Engineer: The target is the RNA 2',3'-cyclic phosphodiesterase from Tepidiphilus: MVERSGDRTKVRLFYALWPPRAWAQAWHEAARRWARGRIAVKVVPPERLHLTLVFVGDVPCERLGAFLALGAAMGAPPDEPLVLDRFECWGGPRVACLSGPPPQGAWARFIERLAQEARALGAKVEHRPFRPHVTLARKVSPEAFDASGLGLPLPLTWPAAGFRLIRSESGPEGLRYLTAGEFS

The starting binder is a 64-residue miniprotein: QEDLVEELYDFGEWLYENFDKEKLFKFFDVTEEEFKEFMKQLKNGEYPSDNPFGQQLEDYYFML

Backbone model:
Amino acid sequence: MVERSGDRTKVRLFYALWPPRAWAQAWHEAARRWARGRIAVKVVPPERLHLTLVFVGDVPCERLGAFLALGAAMGAPPDEPLVLDRFECWGGPRVACLSGPPPQGAWARFIERLAQEARALGAKVEHRPFRPHVTLARKVSPEAFDASGLGLPLPLTWPAAGFRLIRSESGPEGLRYLTAGEFS
Amino acid sequence: QEDLVEELYDFGEWLYENFDKEKLFKFFDVTEEEFKEFMKQLKNGEYPSDNPFGQQLEDYYFML
């Protein structure tokens, strides 16, 4: 186990959609069945499954309140459905994920506003377009990827209301995700 | 673990090859020299756990 320590003057944050527990468990089990016989593949545990909205990164701890206030000011995410319509491999990061088309309407505006406001607060917001996805497995070889056998009904619409501010923490058992705030 | 080090090395190399270098280094708040030195450490199987760039790279990787 690699020993980890955090800078206690900083917090490590991102905004995300978090699946209901039953959905996370079903996705994890489907990914485990799909990964059977793919020895190098690392299936994501249910407690880490998520759909990232905006990466914030490493910010001064006194700014946590500002990011919480931003989440609250954004309010409920759009009513527009957020759709995941495929299971695919992203060869760069070597992940297998549920993914969907970049949204064009209210979700696009929500993400753009959230990212713009987060950047103004010091977030390390990347400049690439939003691509909705849930990573199910890592260390996936794109040359050997086969989407068959996952067994999840696609397309699916994200099943829950609200979004969260997540705090990443290093500990003796590795990386943990803690909910710093929920917004609906 | 050796798996985490390998994963981060592959990811960091992909970022370096596929992103505008100035934007990449600004995104992680590192110089090119700092980025390359950390990647060399990963290649050698090392992960200095208190390195702020390493923590940010790990966070970004697992947030994907």

Where do they meet?

Analyst: The binder's last helix and tail lie against target strands bearing Arg12, Thr52, Phe55, Thr135 and Arg138. Its first helix faces target Lys42, Pro93, Arg94 and Lys139. All structures and binding effects here are computed, not measured. Each trial is compared with the reference, the best design so far.

Engineer: The first trial makes Glu58→Asp, Tyr61→Trp and Met63→Val in the binder's last helix. Glu58 grazes target Leu175, Tyr61 lies against Arg138, and Met63 against Phe14, Thr52 and Phe55. Rate the set as positive, negative or null for predicted affinity.

Analyst: Strongly negative, most likely. No reliable complex emerges, and no substitution can be blamed alone.

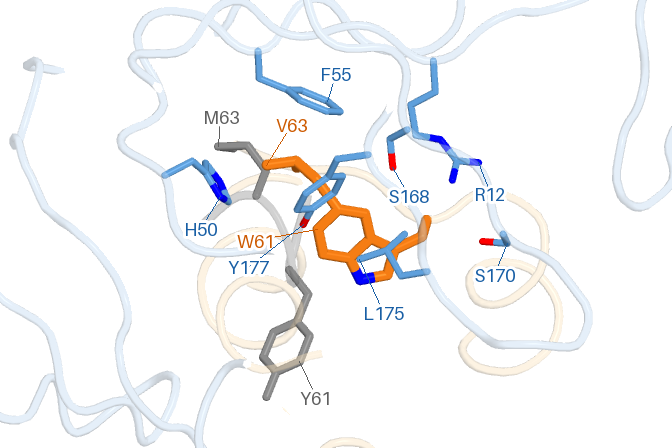
Met63→Val and Tyr61→Trp near target His50, Phe55 and Tyr177, with old side chains gray, new ones orange and target residues blue. Here and below, any dashes link polar atoms that lie close in one sampled model; the description keeps to bonds found in a majority of the models.

Engineer: Next are Gln1→Thr, Phe27→Glu, Ser49→Tyr and Leu64→Asp. Gln1 and Ser49 have no steady partner. Phe27 covers target Phe55 and Lys124 through Glu126, while Leu64 rests on Pro93. Does this variant bind more tightly than the reference?

Analyst: No, it is predicted to bind far less tightly, with no dependable placement. Putting acids at hydrophobic contacts is a plausible cause.

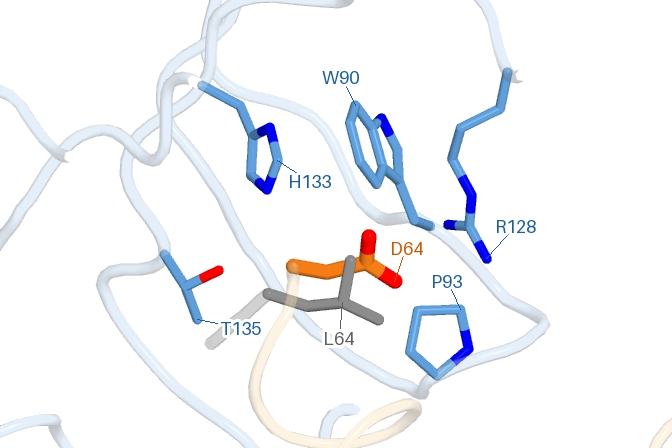
Leu64→Asp near target Trp90, Pro93 and Thr135.

Engineer: Take Leu4→Phe, Asp10→Asn, Ser49→Ala and Phe62→Tyr. Leu4 and Ser49 lack steady contacts, Asp10 pairs with target Arg94, and Phe62 sits against Arg138 and Leu175. Does binding get worse or better?

Analyst: Worse, in the prediction. Tyr62 preserves the old contacts, but neutral Asn10 loses the salt bridge, which may account for the decline. Target Lys42 also switches from binder Asp3 to Glu7.

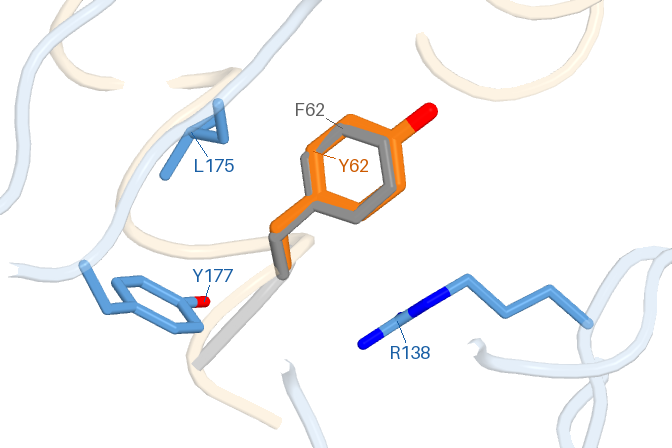
Phe62→Tyr beside target Arg138, Leu175 and Tyr177.

Engineer: Consider Glu6→Gln, Gln56→Tyr, Asp59→Thr and Tyr61→Ile. Glu6 and Asp59 form salt bridges with target Lys139 and Arg12, Gln56 touches Asp58, and Tyr61 meets Arg138. Would dropping this variant mean missing a better binder?

Analyst: No, drop it; predicted binding falls sharply and the placement becomes uncertain. Lost charges or altered shapes could be responsible.

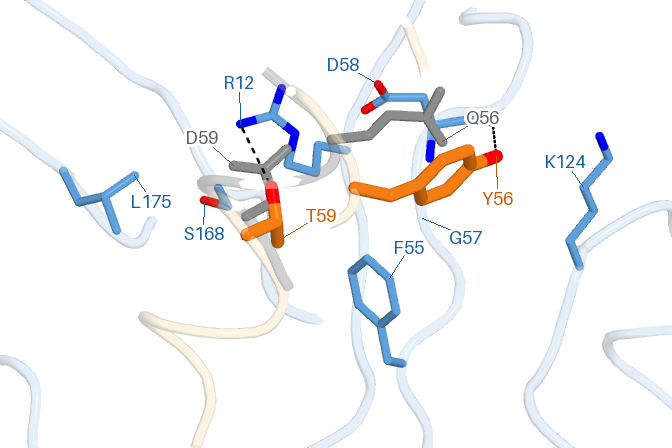
Asp59→Thr and Gln56→Tyr near target Arg12, Phe55 and Asp58.

Engineer: Tyr61 both leans on target Arg138 and hydrogen-bonds to it through the backbone. Estimate whether Tyr61→Val alone improves, impairs or maintains binding.

Analyst: It likely impairs it severely, as no credible complex is predicted. Valine probably cannot replace the ring's broad contact with arginine, and its branching suits helices poorly.

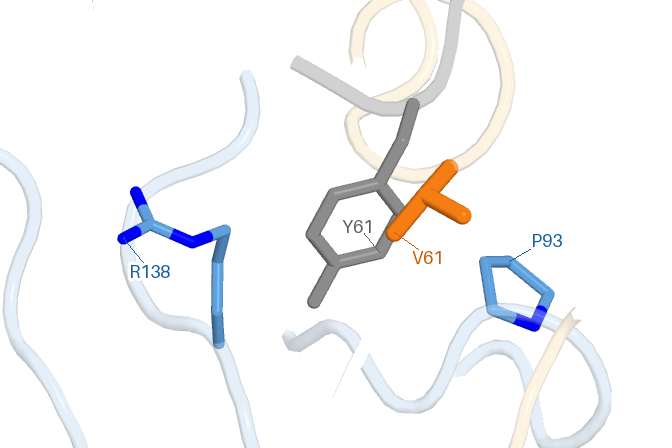
Tyr61→Val near target Pro93 and Arg138.

Engineer: Now Gln55→Arg, Glu58→Gln and Met63→Ser. Gln55 and Glu58 only brush target Arg12 and Leu175, while Met63 lies among Phe14, Thr52 and Phe55. Is this a gain-of-binding variant?

Analyst: Yes, it gains predicted binding and becomes the reference. Arg55 forms a salt bridge with target Asp58, despite lying against like-charged Arg12. Gln58 still brushes Leu175, and Ser63 keeps the backbone hydrogen bonds to His50 and Thr52. The added charge pair may help, and methionine's bulk appears dispensable.

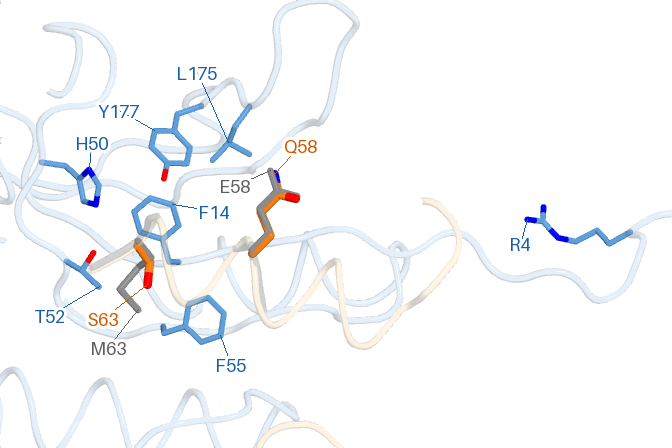
Met63→Ser and Glu58→Gln near target His50, Thr52, Phe55 and Leu175.

Engineer: Rate Gln56→His, Tyr60→Asn and Leu64→Lys for affinity. Gln56 touches target Asp58, Tyr60 meets Phe55 and hydrogen-bonds to Glu126, and Leu64 rests on Pro93.

Analyst: Strongly negative, by prediction, with no trustworthy bound arrangement. Removing a ring and putting a charge in place of leucine may weaken the hydrophobic contacts.

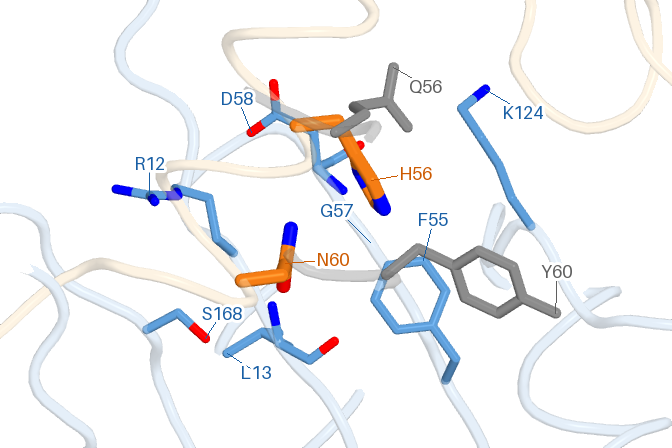
Tyr60→Asn and Gln56→His, laid onto the earlier design's pose, near target Arg12, Phe55 and Asp58.

Engineer: What about Tyr60→Phe, Tyr61→Phe and Leu64→Ile, whose present partners include target Glu126, Arg138 and Pro93, respectively? Is binding tighter than the reference's?

Analyst: No, it is modelled as far weaker. Phe60 loses the hydrogen bond to Glu126, and Phe61 keeps only its backbone bond to Arg138. Ile64 reaches Trp90 but loses its own backbone bond to Arg138. Even conservative substitutions seem to disturb this close fit.

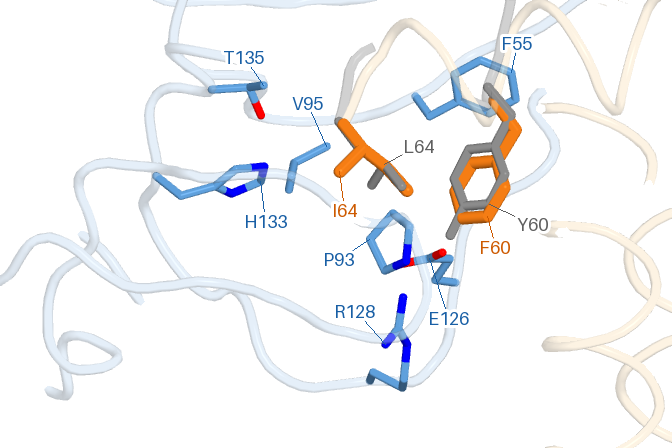
Leu64→Ile and Tyr60→Phe near target Phe55, Pro93, Glu126 and Thr135.

Engineer: Trp14, in the binder's first helix, covers target Gly92 and Pro93. Does binding get worse or better with Trp14→Tyr?

Analyst: Better, the prediction says, so Tyr14 joins the reference. It covers the same residues, and binder Phe27 gains a backbone hydrogen bond to Lys124. The smaller ring may let the binder settle better, though the contacts do not establish that.

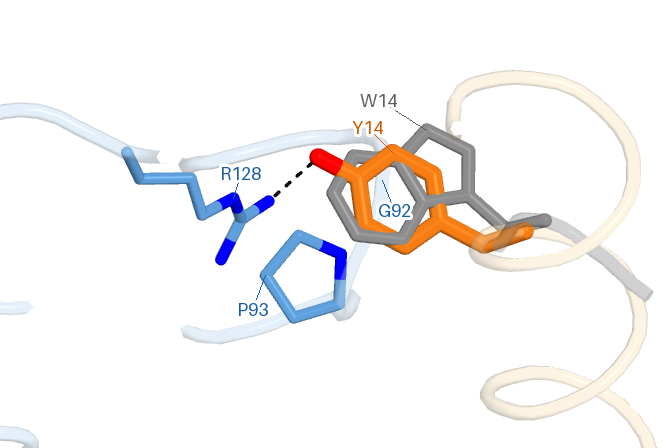
Trp14→Tyr near target Gly92, Pro93 and Arg128.

Engineer: Then come Tyr14→Phe, Phe28→Leu, Asp29→Pro and Phe62→Val. Tyr14 covers that same target loop, Phe28 and Asp29 skim Lys124, and Phe62 meets Arg138 and Leu175. Would I miss a better binder by dropping it?

Analyst: No; expected binding drops steeply, with no convincing placement. Losing the ring at 62 is one suspect, and proline may also distort the binder's loop.

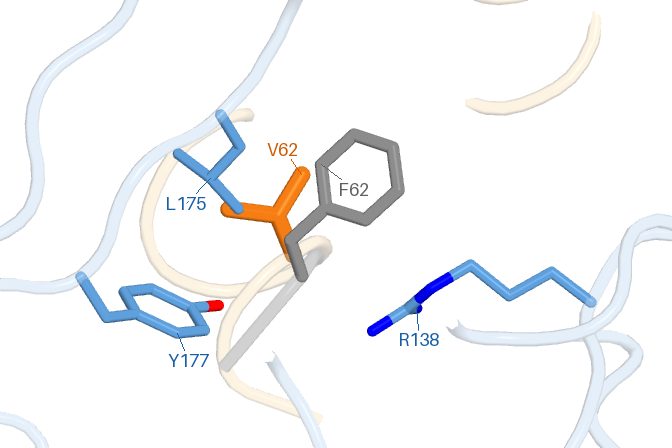
Phe62→Val beside target Arg138, Leu175 and Tyr177.

Engineer: Estimate the effect of Asp10→Glu, Lys26→Tyr, Pro52→Asp and Asp59→Ala. Asp10 pairs with target Arg94, and Lys26 and Pro52 have no steady partners. Asp59 pairs with Arg12 but sits near the target's acidic Asp58.

Analyst: Predicted binding improves, and this becomes the reference. Glu10 keeps the salt bridge, Tyr26 lies along Lys124 with a backbone hydrogen bond, and Asp52 makes only glancing contact. Ala59 fits against Arg12 and Phe55, while binder Leu4 and Tyr47 reach Pro172. Added contact and reduced repulsion may outweigh the lost Arg12 salt bridge, but the contributions cannot be separated.

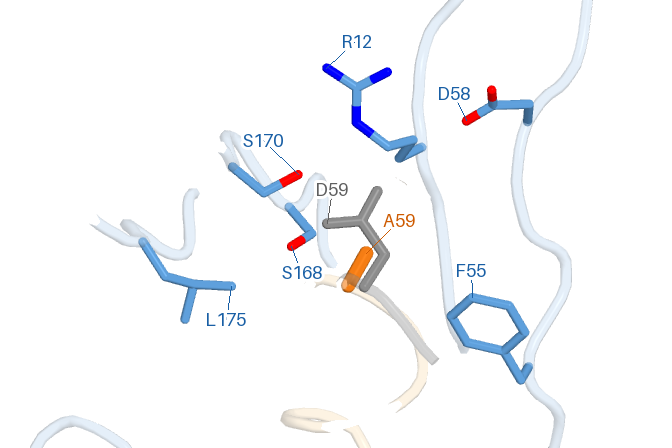
Asp59→Ala near target Arg12, Phe55 and Asp58.

Engineer: Asp3 pairs with target Lys42 and Lys139, Tyr26 lies along Lys124, and Asp52 skims Asp7 and Asp58. Do Asp3→Glu, Tyr26→Ser and Asp52→Glu make a gain-of-binding variant?

Analyst: No, the predicted loss is large. Glu3 gives up Lys139, and Ser26 hardly reaches Lys124. Glu52 pairs with target Lys10 but approaches Asp58, so its new salt bridge probably cannot offset the repulsion and lost contacts.

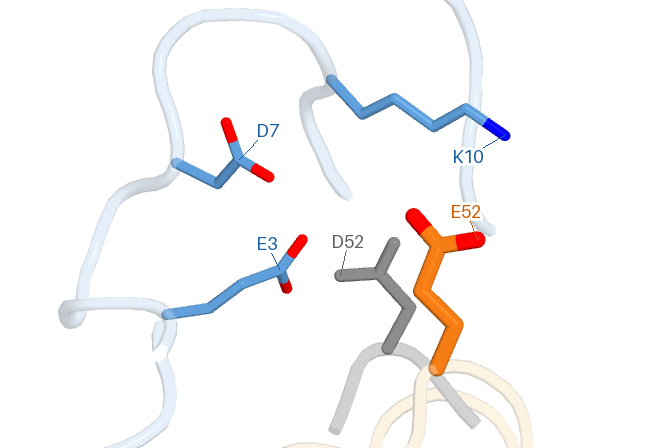
Asp52→Glu near target Glu3, Asp7 and Lys10.

Engineer: Ser63 touches target Phe14 and Phe55, with backbone bonds to His50 and Thr52. Rate Ser63→Glu for affinity.

Analyst: Strongly negative, as computed. Glu63 keeps the backbone bonds and adds a hydrogen bond to Thr52, but loses Phe14. Since the longer methionine is tolerated here, the likelier cost is burying a charge beside aromatic residues.

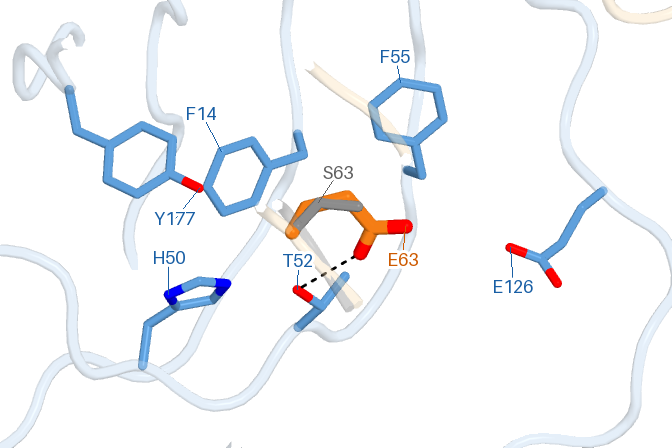
Ser63→Glu among target Phe14, His50, Thr52 and Phe55.

Engineer: Next, Leu4→Glu, Glu10→Ser, Phe27→Arg and Gln58→Glu. Leu4 touches target Pro172, Glu10 pairs with Arg94, and Phe27 meets Phe55 and Glu126. Gln58 now hydrogen-bonds to the backbone of Gly171 and Gly174. Does the variant bind more tightly?

Analyst: No, less tightly in the model. Arg27 gains a salt bridge to Glu126, but Glu4 leaves Pro172 and Ser10 offers Arg94 only a hydrogen bond. Glu58 bonds to Ser170 instead of the glycines, perhaps because a carboxylate cannot donate hydrogen bonds as an amide does.

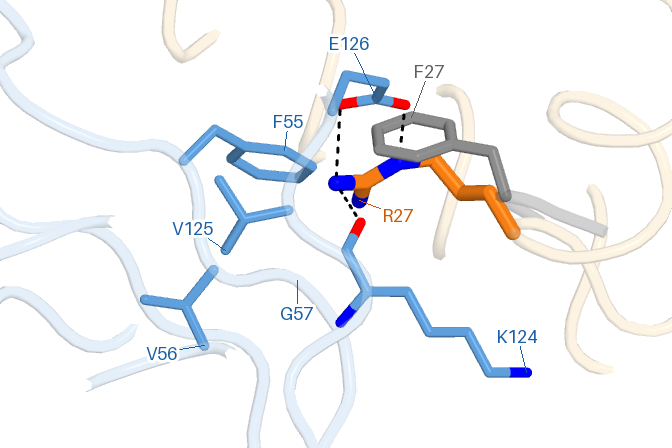
Phe27→Arg near target Phe55, Lys124 and Glu126.

Engineer: Gln1, at the binder's tip, only grazes target Pro172 and Glu173. Is binding worse or better with Gln1→Asp?

Analyst: Neither, by prediction, so the reference stays. Asp1 grazes Lys42 instead, and such loose contact probably contributes little.

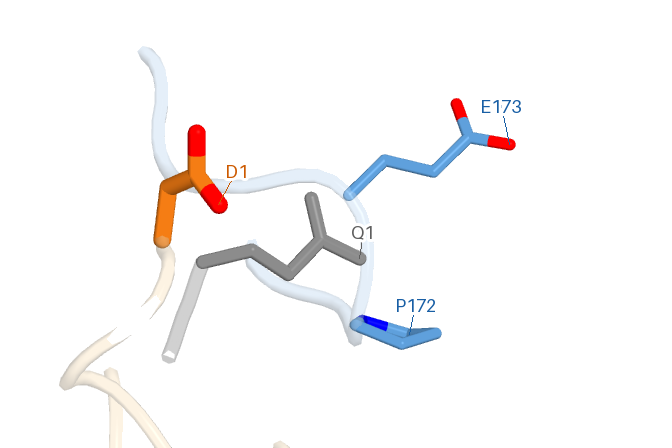
Gln1→Asp near target Pro172 and Glu173.

Engineer: Phe62 lies against target Arg138 and Leu175, with backbone bonds to Arg138 and Tyr177. Would dropping Phe62→Asp mean missing a better binder?

Analyst: No, predicted binding declines greatly. The backbone bonds and Leu175 contact survive, but the side chain no longer rests on Arg138, and binder Asp3 and Leu4 lose contacts too. This arginine seems to favor a ring over an opposite charge.

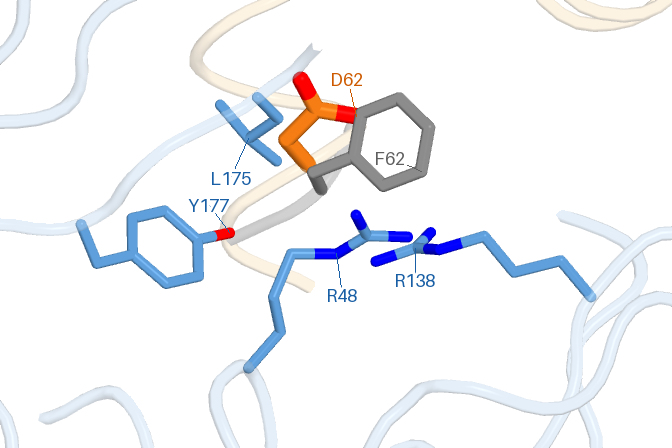
Phe62→Asp near target Arg48, Arg138, Leu175 and Tyr177.

Engineer: Estimate the effect of Tyr26→Phe, Asp52→Ser, Tyr60→Gln and Leu64→Phe. Tyr26 meets target Lys124, and Asp52 is peripheral. Tyr60 touches Phe55 and hydrogen-bonds to Glu126 and Arg128, while Leu64 rests on Pro93.

Analyst: They are expected to impair binding severely. Phe26 keeps its contacts and Ser52 stays peripheral, but Gln60 loses both hydrogen bonds. Phe64 reaches Trp90 and shifts a backbone bond from Arg138 to His133, suggesting a displaced tail.

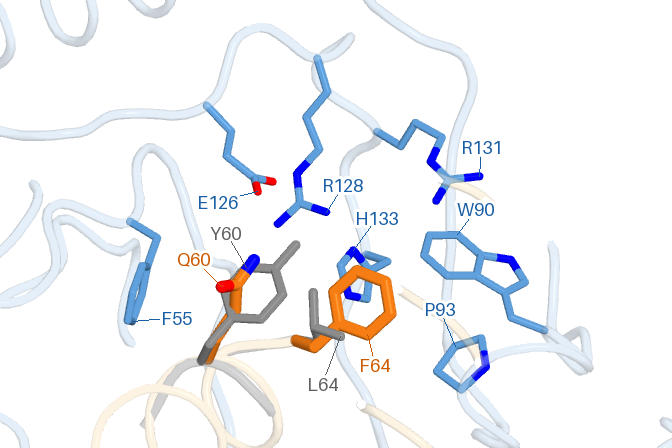
Leu64→Phe and Tyr60→Gln near target Phe55, Trp90, Pro93, Glu126 and His133.

Engineer: Which design comes out best?

Analyst: The one carrying Asp10→Glu, Trp14→Tyr, Lys26→Tyr, Pro52→Asp, Gln55→Arg, Glu58→Gln, Asp59→Ala and Met63→Ser. It is predicted to bind far better than the start, with a confidently modelled interface: QEDLVEELYEFGEYLYENFDKEKLFYFFDVTEEEFKEFMKQLKNGEYPSDNDFGRQLQAYYFSL

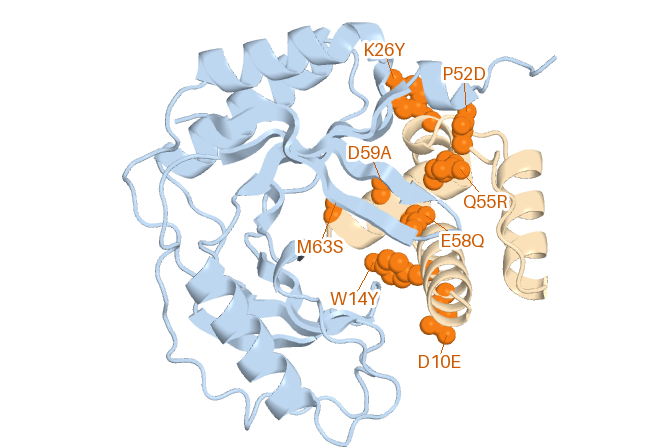
The final complex, with the target pale blue, the binder pale orange and side chains that differ from the start as orange spheres.

Engineer: So what does this target want from a binder?

Analyst: The predictions favor a tail whose backbone hydrogen-bonds to target His50, Thr52, Thr135, Arg138 and Tyr177. Single substitutions support rings at binder positions 61 and 62 against Arg138, an uncharged residue at 63, and tyrosine over tryptophan at 14.

Combined substitutions suggest, less firmly, Tyr60 toward target Glu126, Leu64 on Pro93, and rings at 26 and 27 near Lys124 and Phe55. They also favor Arg55, Gln58 and Ala59 in the last helix, and acids at 3 and 10 facing the target's lysines and Arg94. Avoid acids at 62 and 63, valine at 61, and reshaping Leu64. An extra salt bridge or hydrogen bond does not by itself ensure better predicted binding.